Fitting an antibody to a helical face of streptomycin 3''-adenylyltransferase

The site on streptomycin 3''-adenylyltransferase posed a problem of mixed chemistry. Its helices carried methionine, valine and tryptophan close to aspartate and arginine, so a binder had to cover greasy surface without stranding the charges beside it. The binder was an antibody Fv, with heavy (HC) and light (LC) chains. All structures and all verdicts on binding came from computation, not measurement.

Target sequence: MGDERNVLLTLARMWRTLVTGEFVSKDVAADWAAARLPAIQAAVLADARETYLRGGEEDWRNRQQELQLTVSSLHDCVLMNL

Starting Fv: VH: EVQLVESGGGLVQPGGSLRLSCAASGFIVGDSPMSWVRQAPGKGLEWVSLIISGGGRTYYADSVKGRFTISRDNSKNTLYLQMNSLRAEDTAVYYCARMRRRRRPGVEEVWGQGTLVTVSS VL: DIQMTQSPSSLSASVGDRVTITCQASQDIGKLLNWYQQKPGKAPKLLIYDATKLQTGVPSRFSGSGSGTDFTFTISSLQPEDIATYYCQQTVTLHPTFGQGTKVEIK

Numbering ran sequentially along each chain. Each round tested one or two swaps against the parent sequence, the best design up to that point.

Introduced into the starting sequence, HC P33H produced a predicted gain in binding. The proline, in CDR-H1, had touched only target M80, whereas histidine reached L79 as well. Its longer reach probably covered more of this hydrophobic patch, and the swap was kept.

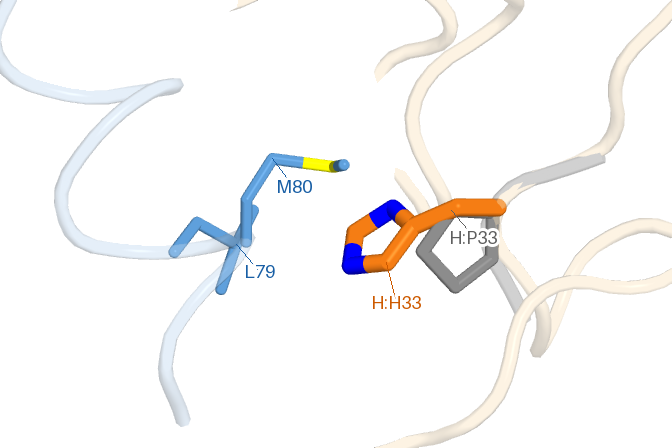
HC P33H beside target L79 and M80, with the old side chain gray, the new one orange and target residues blue. Only one of the repeated predictions is pictured each time, with dashes for its possible hydrogen bonds; the text goes by what most predictions agree on, which may be fewer bonds.

Versus the parent sequence, the LC V92I variant was predicted to be the stronger binder, and it was carried forward. Valine in CDR-L3 had lain against target W15, V19 and W32, with a backbone hydrogen bond to W15. Isoleucine kept only W32, so the local contacts did not explain the gain. Elsewhere, HC R103 acquired hydrogen bonds to the backbone of target L18 and N81, suggesting a favorable resettling of the Fv.

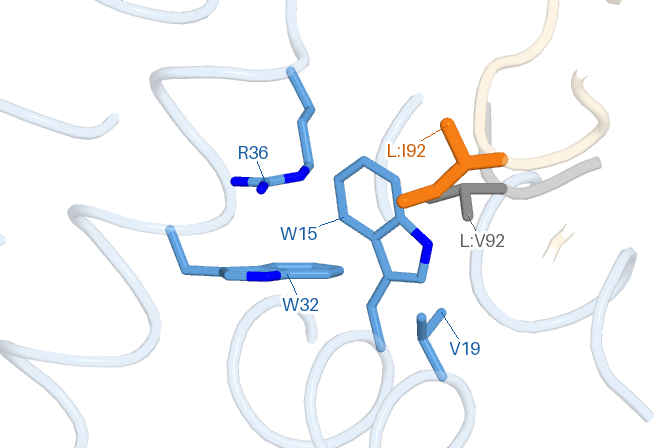
LC V92I with target W15, V19, W32 and R36.

With LC L94F, predicted affinity fell below that of the parent sequence. This CDR-L3 leucine had rested on target S73, D76 and C77. Phenylalanine gave up D76 and reached L37, while HC M99 lost touch with target M80. The ring may have been too bulky to sit there without displacing its neighbors.

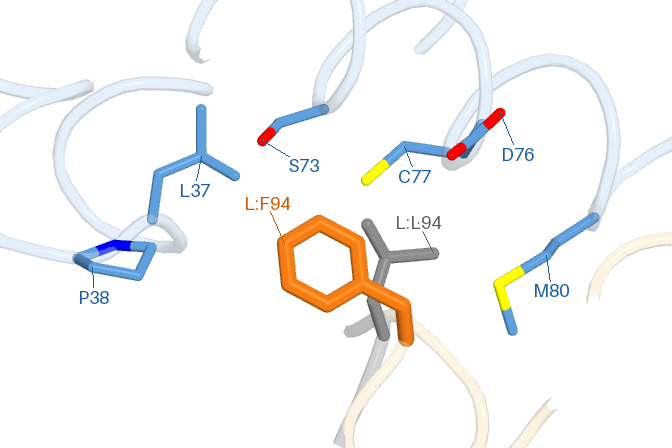
LC L94F with target L37, S73, D76 and C77.

HC R102W left the modelled Fv binding much less tightly. The CDR-H3 arginine had hydrogen-bonded to target N81 and the backbone of L18. Tryptophan still touched N81 but made neither bond, and HC R103 also lost its bond to L18. A large, rigid ring plausibly disturbed this stretch of the loop.

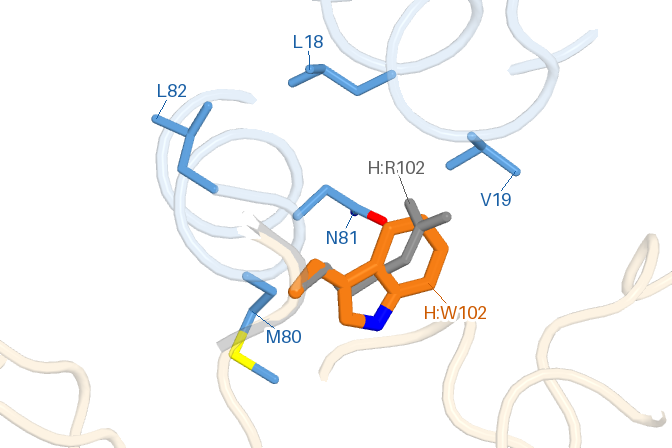
HC R102W with target L18, N81 and L82.

Given HC I52P, the target was expected to find the Fv an essentially unchanged partner, so the parent sequence stood. Proline met target D76 and M80 just as the CDR-H2 isoleucine had. Either compact nonpolar side chain apparently supplied enough surface.

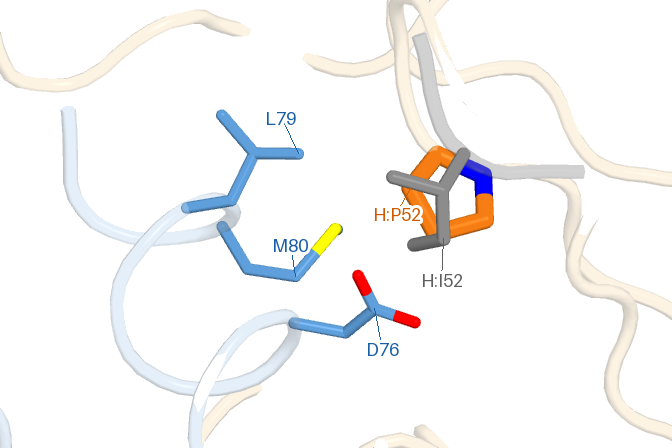
HC I52P with target D76, L79 and M80.

Introduced together, HC R102H and LC D28S produced a large predicted loss in binding. Histidine stayed against target N81 but lacked the arginine's hydrogen bonds. In CDR-L1, serine preserved the backbone hydrogen bond to target R36 but, being uncharged, forfeited the aspartate's salt bridge to it. Either swap could have been costly.

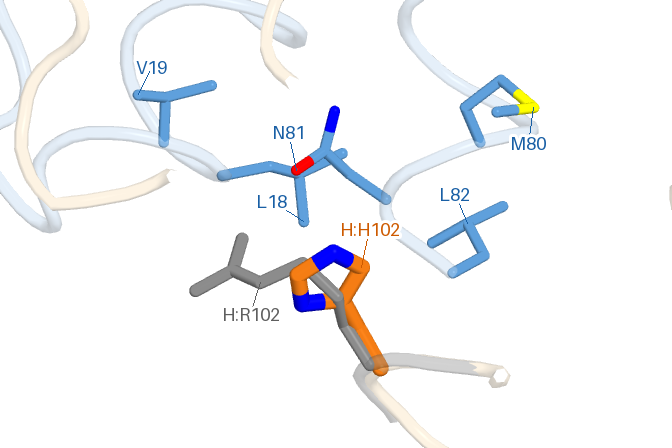
HC R102H with target L18, N81 and L82.

Versus the parent sequence, HC R57Y was computed to be about as good a binder, and it was not adopted. The CDR-H2 arginine had touched target S72, hydrogen-bonded to H75 and formed a salt bridge with D76. Tyrosine lay against L69 and S72, while HC I52 gained target L79 and LC L94 gained target M80. Added packing seemed to offset the lost polar bonds.

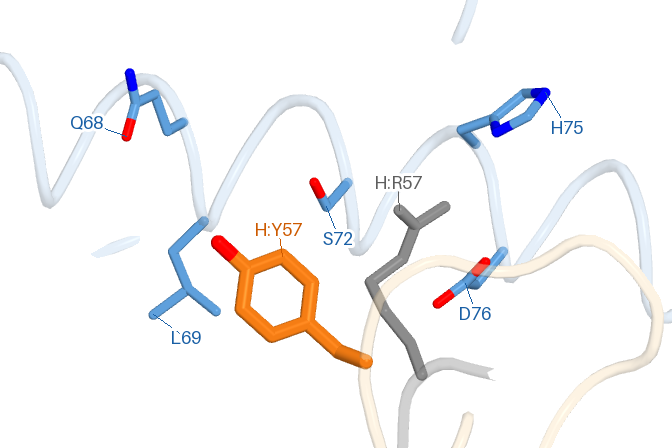
HC R57Y with target L69, S72, H75 and D76.

With HC R102P, predicted affinity roughly matched that of the parent sequence, which remained in place. Proline touched target N81 and, like tryptophan, made neither of the arginine's hydrogen bonds. Losing those bonds was therefore not enough to explain the tryptophan result. The position more likely objected to aromatic bulk, though proline may also have compensated by stiffening the loop.

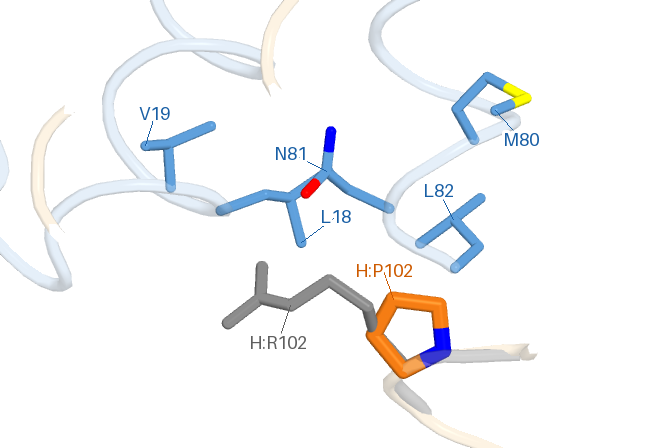
HC R102P with target L18, N81 and L82.

HC Y59P with LC L32T left the modelled Fv binding far less tightly. The CDR-H2 tyrosine had leaned on target D76 and hydrogen-bonded to it, whereas proline made no lasting contact. In CDR-L1, threonine only grazed target V19, which leucine had covered. The surrounding contacts shifted too: HC I52 traded target D76 for L79, HC H33 lost L79, and HC R57 lost its bond to target H75. A new bond from the HC G56 backbone to target D76 evidently did not compensate, and the blame could not be divided between the swaps.

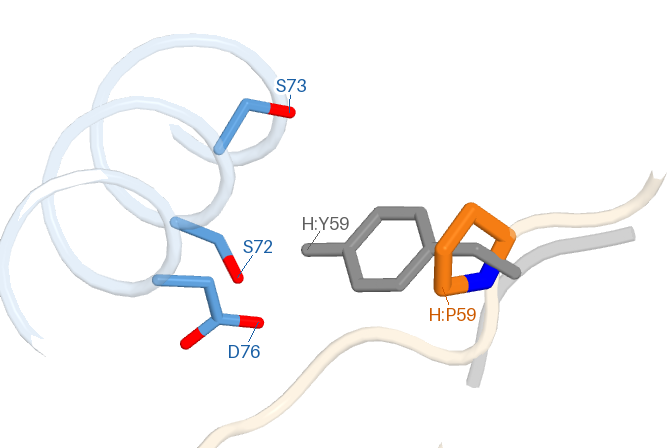
HC Y59P with target S72, S73 and D76.

Given HC L50F and HC R103L, the target was expected to find the Fv a looser partner. Phenylalanine in CDR-H2 met target M80 as leucine had. In CDR-H3, the new leucine retained the contact and main-chain hydrogen bond with target L82, but could not replace the arginine's bonds to the backbone of L18 and N81. That was the more visible loss, although crowding by the phenylalanine could not be excluded.

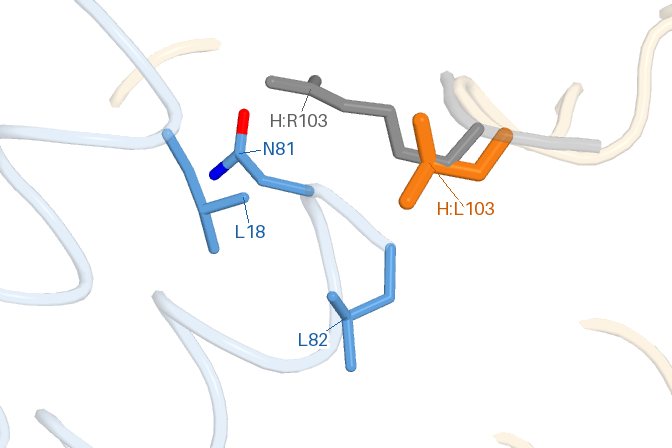
HC R103L with target L18, N81 and L82.

Introduced into the parent sequence, HC I52N and HC Y59A produced a large predicted loss in binding. The complex could not be modelled with confidence, so the new contacts were unknown. Isoleucine had covered target D76 and M80, and tyrosine had bonded to D76. Making one polar and truncating the other plausibly removed too much support from the same helix.

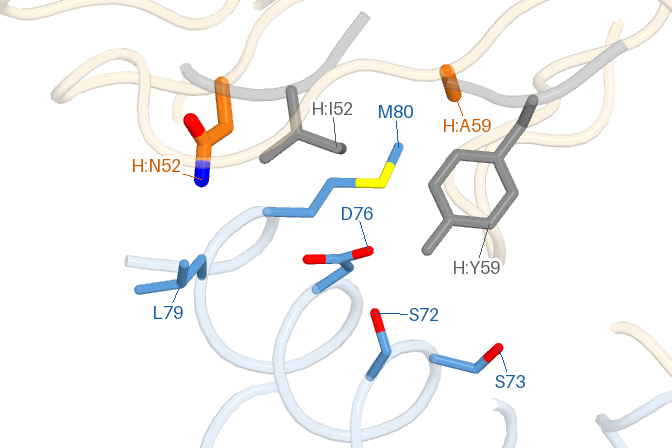
HC I52N and HC Y59A with target D76, L79 and M80.

Versus the parent sequence, HC L50M was predicted to bind about equally well, and leucine was retained. Both side chains lay against target M80, as might be expected for an exchange between nonpolar residues of similar volume.

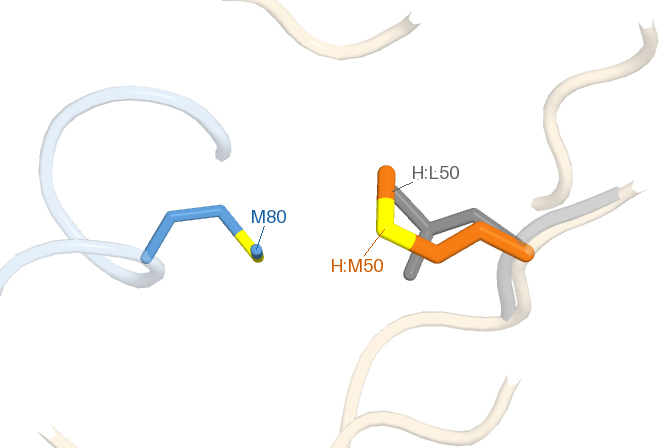
HC L50M beside target M80.

With HC R102Y and LC D28E, predicted affinity decreased. Tyrosine touched target N81 without the arginine's hydrogen bonds. Glutamate preserved both the backbone bond and the salt bridge to target R36, and added a hydrogen bond to W32. Suspicion thus fell on the aromatic ring at HC 102, although the glutamate was not tested alone.

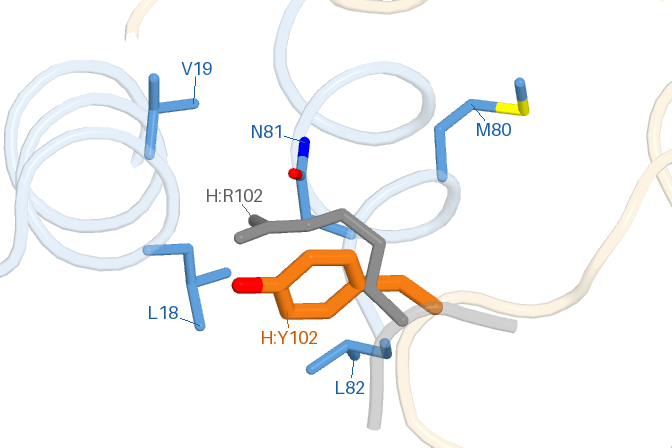
HC R102Y with target L18, N81 and L82.

HC G55S with LC G30E left the modelled Fv binding more tightly, and both entered the parent sequence. Neither glycine had made a persistent contact. Serine in CDR-H2 now hydrogen-bonded to target D76, and HC I52 reached target L79. Glutamate in CDR-L1 lay along target V19, T20 and W32, hydrogen-bonding to W32 and forming a salt bridge with R36. Its methylenes suited the greasy surface and its carboxylate the donors alongside, but the credit belonged to the pair.

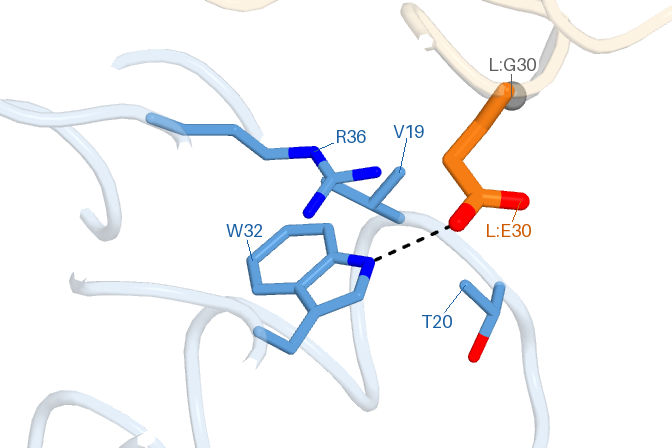
LC G30E with target V19, T20, W32 and R36.

Given HC H33N and LC E30L, the target was expected to find the Fv a looser partner. Histidine had covered target L79 and M80 and hydrogen-bonded to the L79 backbone; the smaller asparagine merely brushed M80. Leucine preserved the glutamate's packing against target V19, T20 and W32, but lost the hydrogen bond and salt bridge. Each swap gave something up, and their costs were not separated.

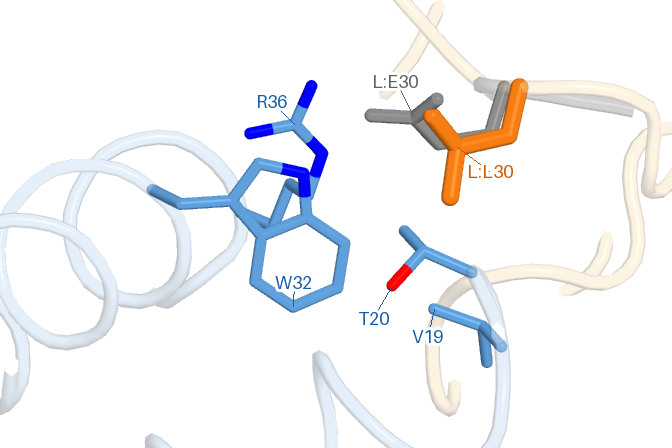
LC E30L with target V19, T20, W32 and R36.

Introduced into the parent sequence, HC R101Y produced no net change in predicted binding and was not kept. The CDR-H3 arginine had hydrogen-bonded to the backbone of target L82, while tyrosine rested against that residue. HC R102 gained a main-chain bond to target L82 and HC R103 a contact with target L18, which perhaps balanced the exchange.

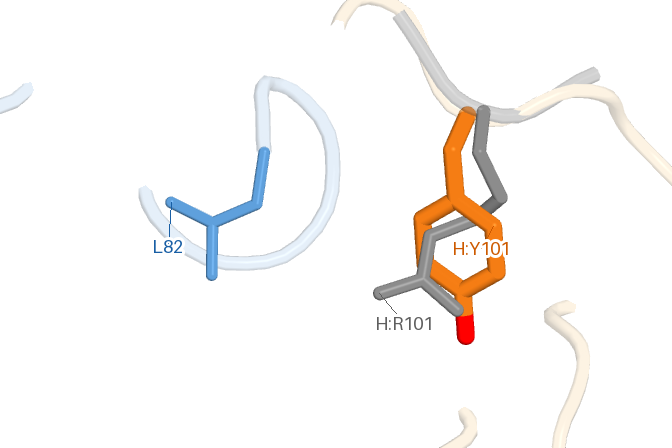
HC R101Y beside target L82.

The best design overall carried HC P33H and G55S with LC G30E and V92I. It was predicted to bind far better than the starting Fv, and its interface was modelled with confidence.

Final Fv: VH: EVQLVESGGGLVQPGGSLRLSCAASGFIVGDSHMSWVRQAPGKGLEWVSLIISGSGRTYYADSVKGRFTISRDNSKNTLYLQMNSLRAEDTAVYYCARMRRRRRPGVEEVWGQGTLVTVSS VL: DIQMTQSPSSLSASVGDRVTITCQASQDIEKLLNWYQQKPGKAPKLLIYDATKLQTGVPSRFSGSGSGTDFTFTISSLQPEDIATYYCQQTITLHPTFGQGTKVEIK

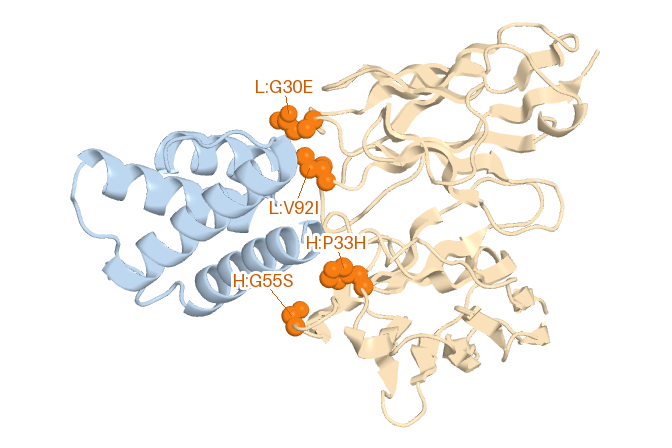
The whole final complex, with the target pale blue, the binder pale orange and side chains that differ from the start as orange spheres.

The predictions favored nonpolar cover for target L79 and M80, with hydrogen-bond donors around D76. Histidine at HC 33, leucine or methionine at HC 50, isoleucine or proline at HC 52, and HC M99 provided the cover. HC S55, R57 and Y59 provided the donors, although tyrosine served about as well at HC 57. In CDR-H3, arginine at HC 103 suited the backbone of target L18 and N81, HC 102 accepted arginine or proline, and HC 101 arginine or tyrosine. On the light chain, the predictions favored acidic residues at LC 28 and 30 facing target R36, isoleucine at LC 92 against target W32, and leucines at LC 32 and 94.

They argued against aromatic rings at HC 102 and phenylalanine at LC 94. Less certainly, since the evidence came from paired swaps, they argued against removing HC Y59 or R103, shrinking HC H33 or LC L32, making HC 52 polar, and neutralizing either acidic residue facing target R36.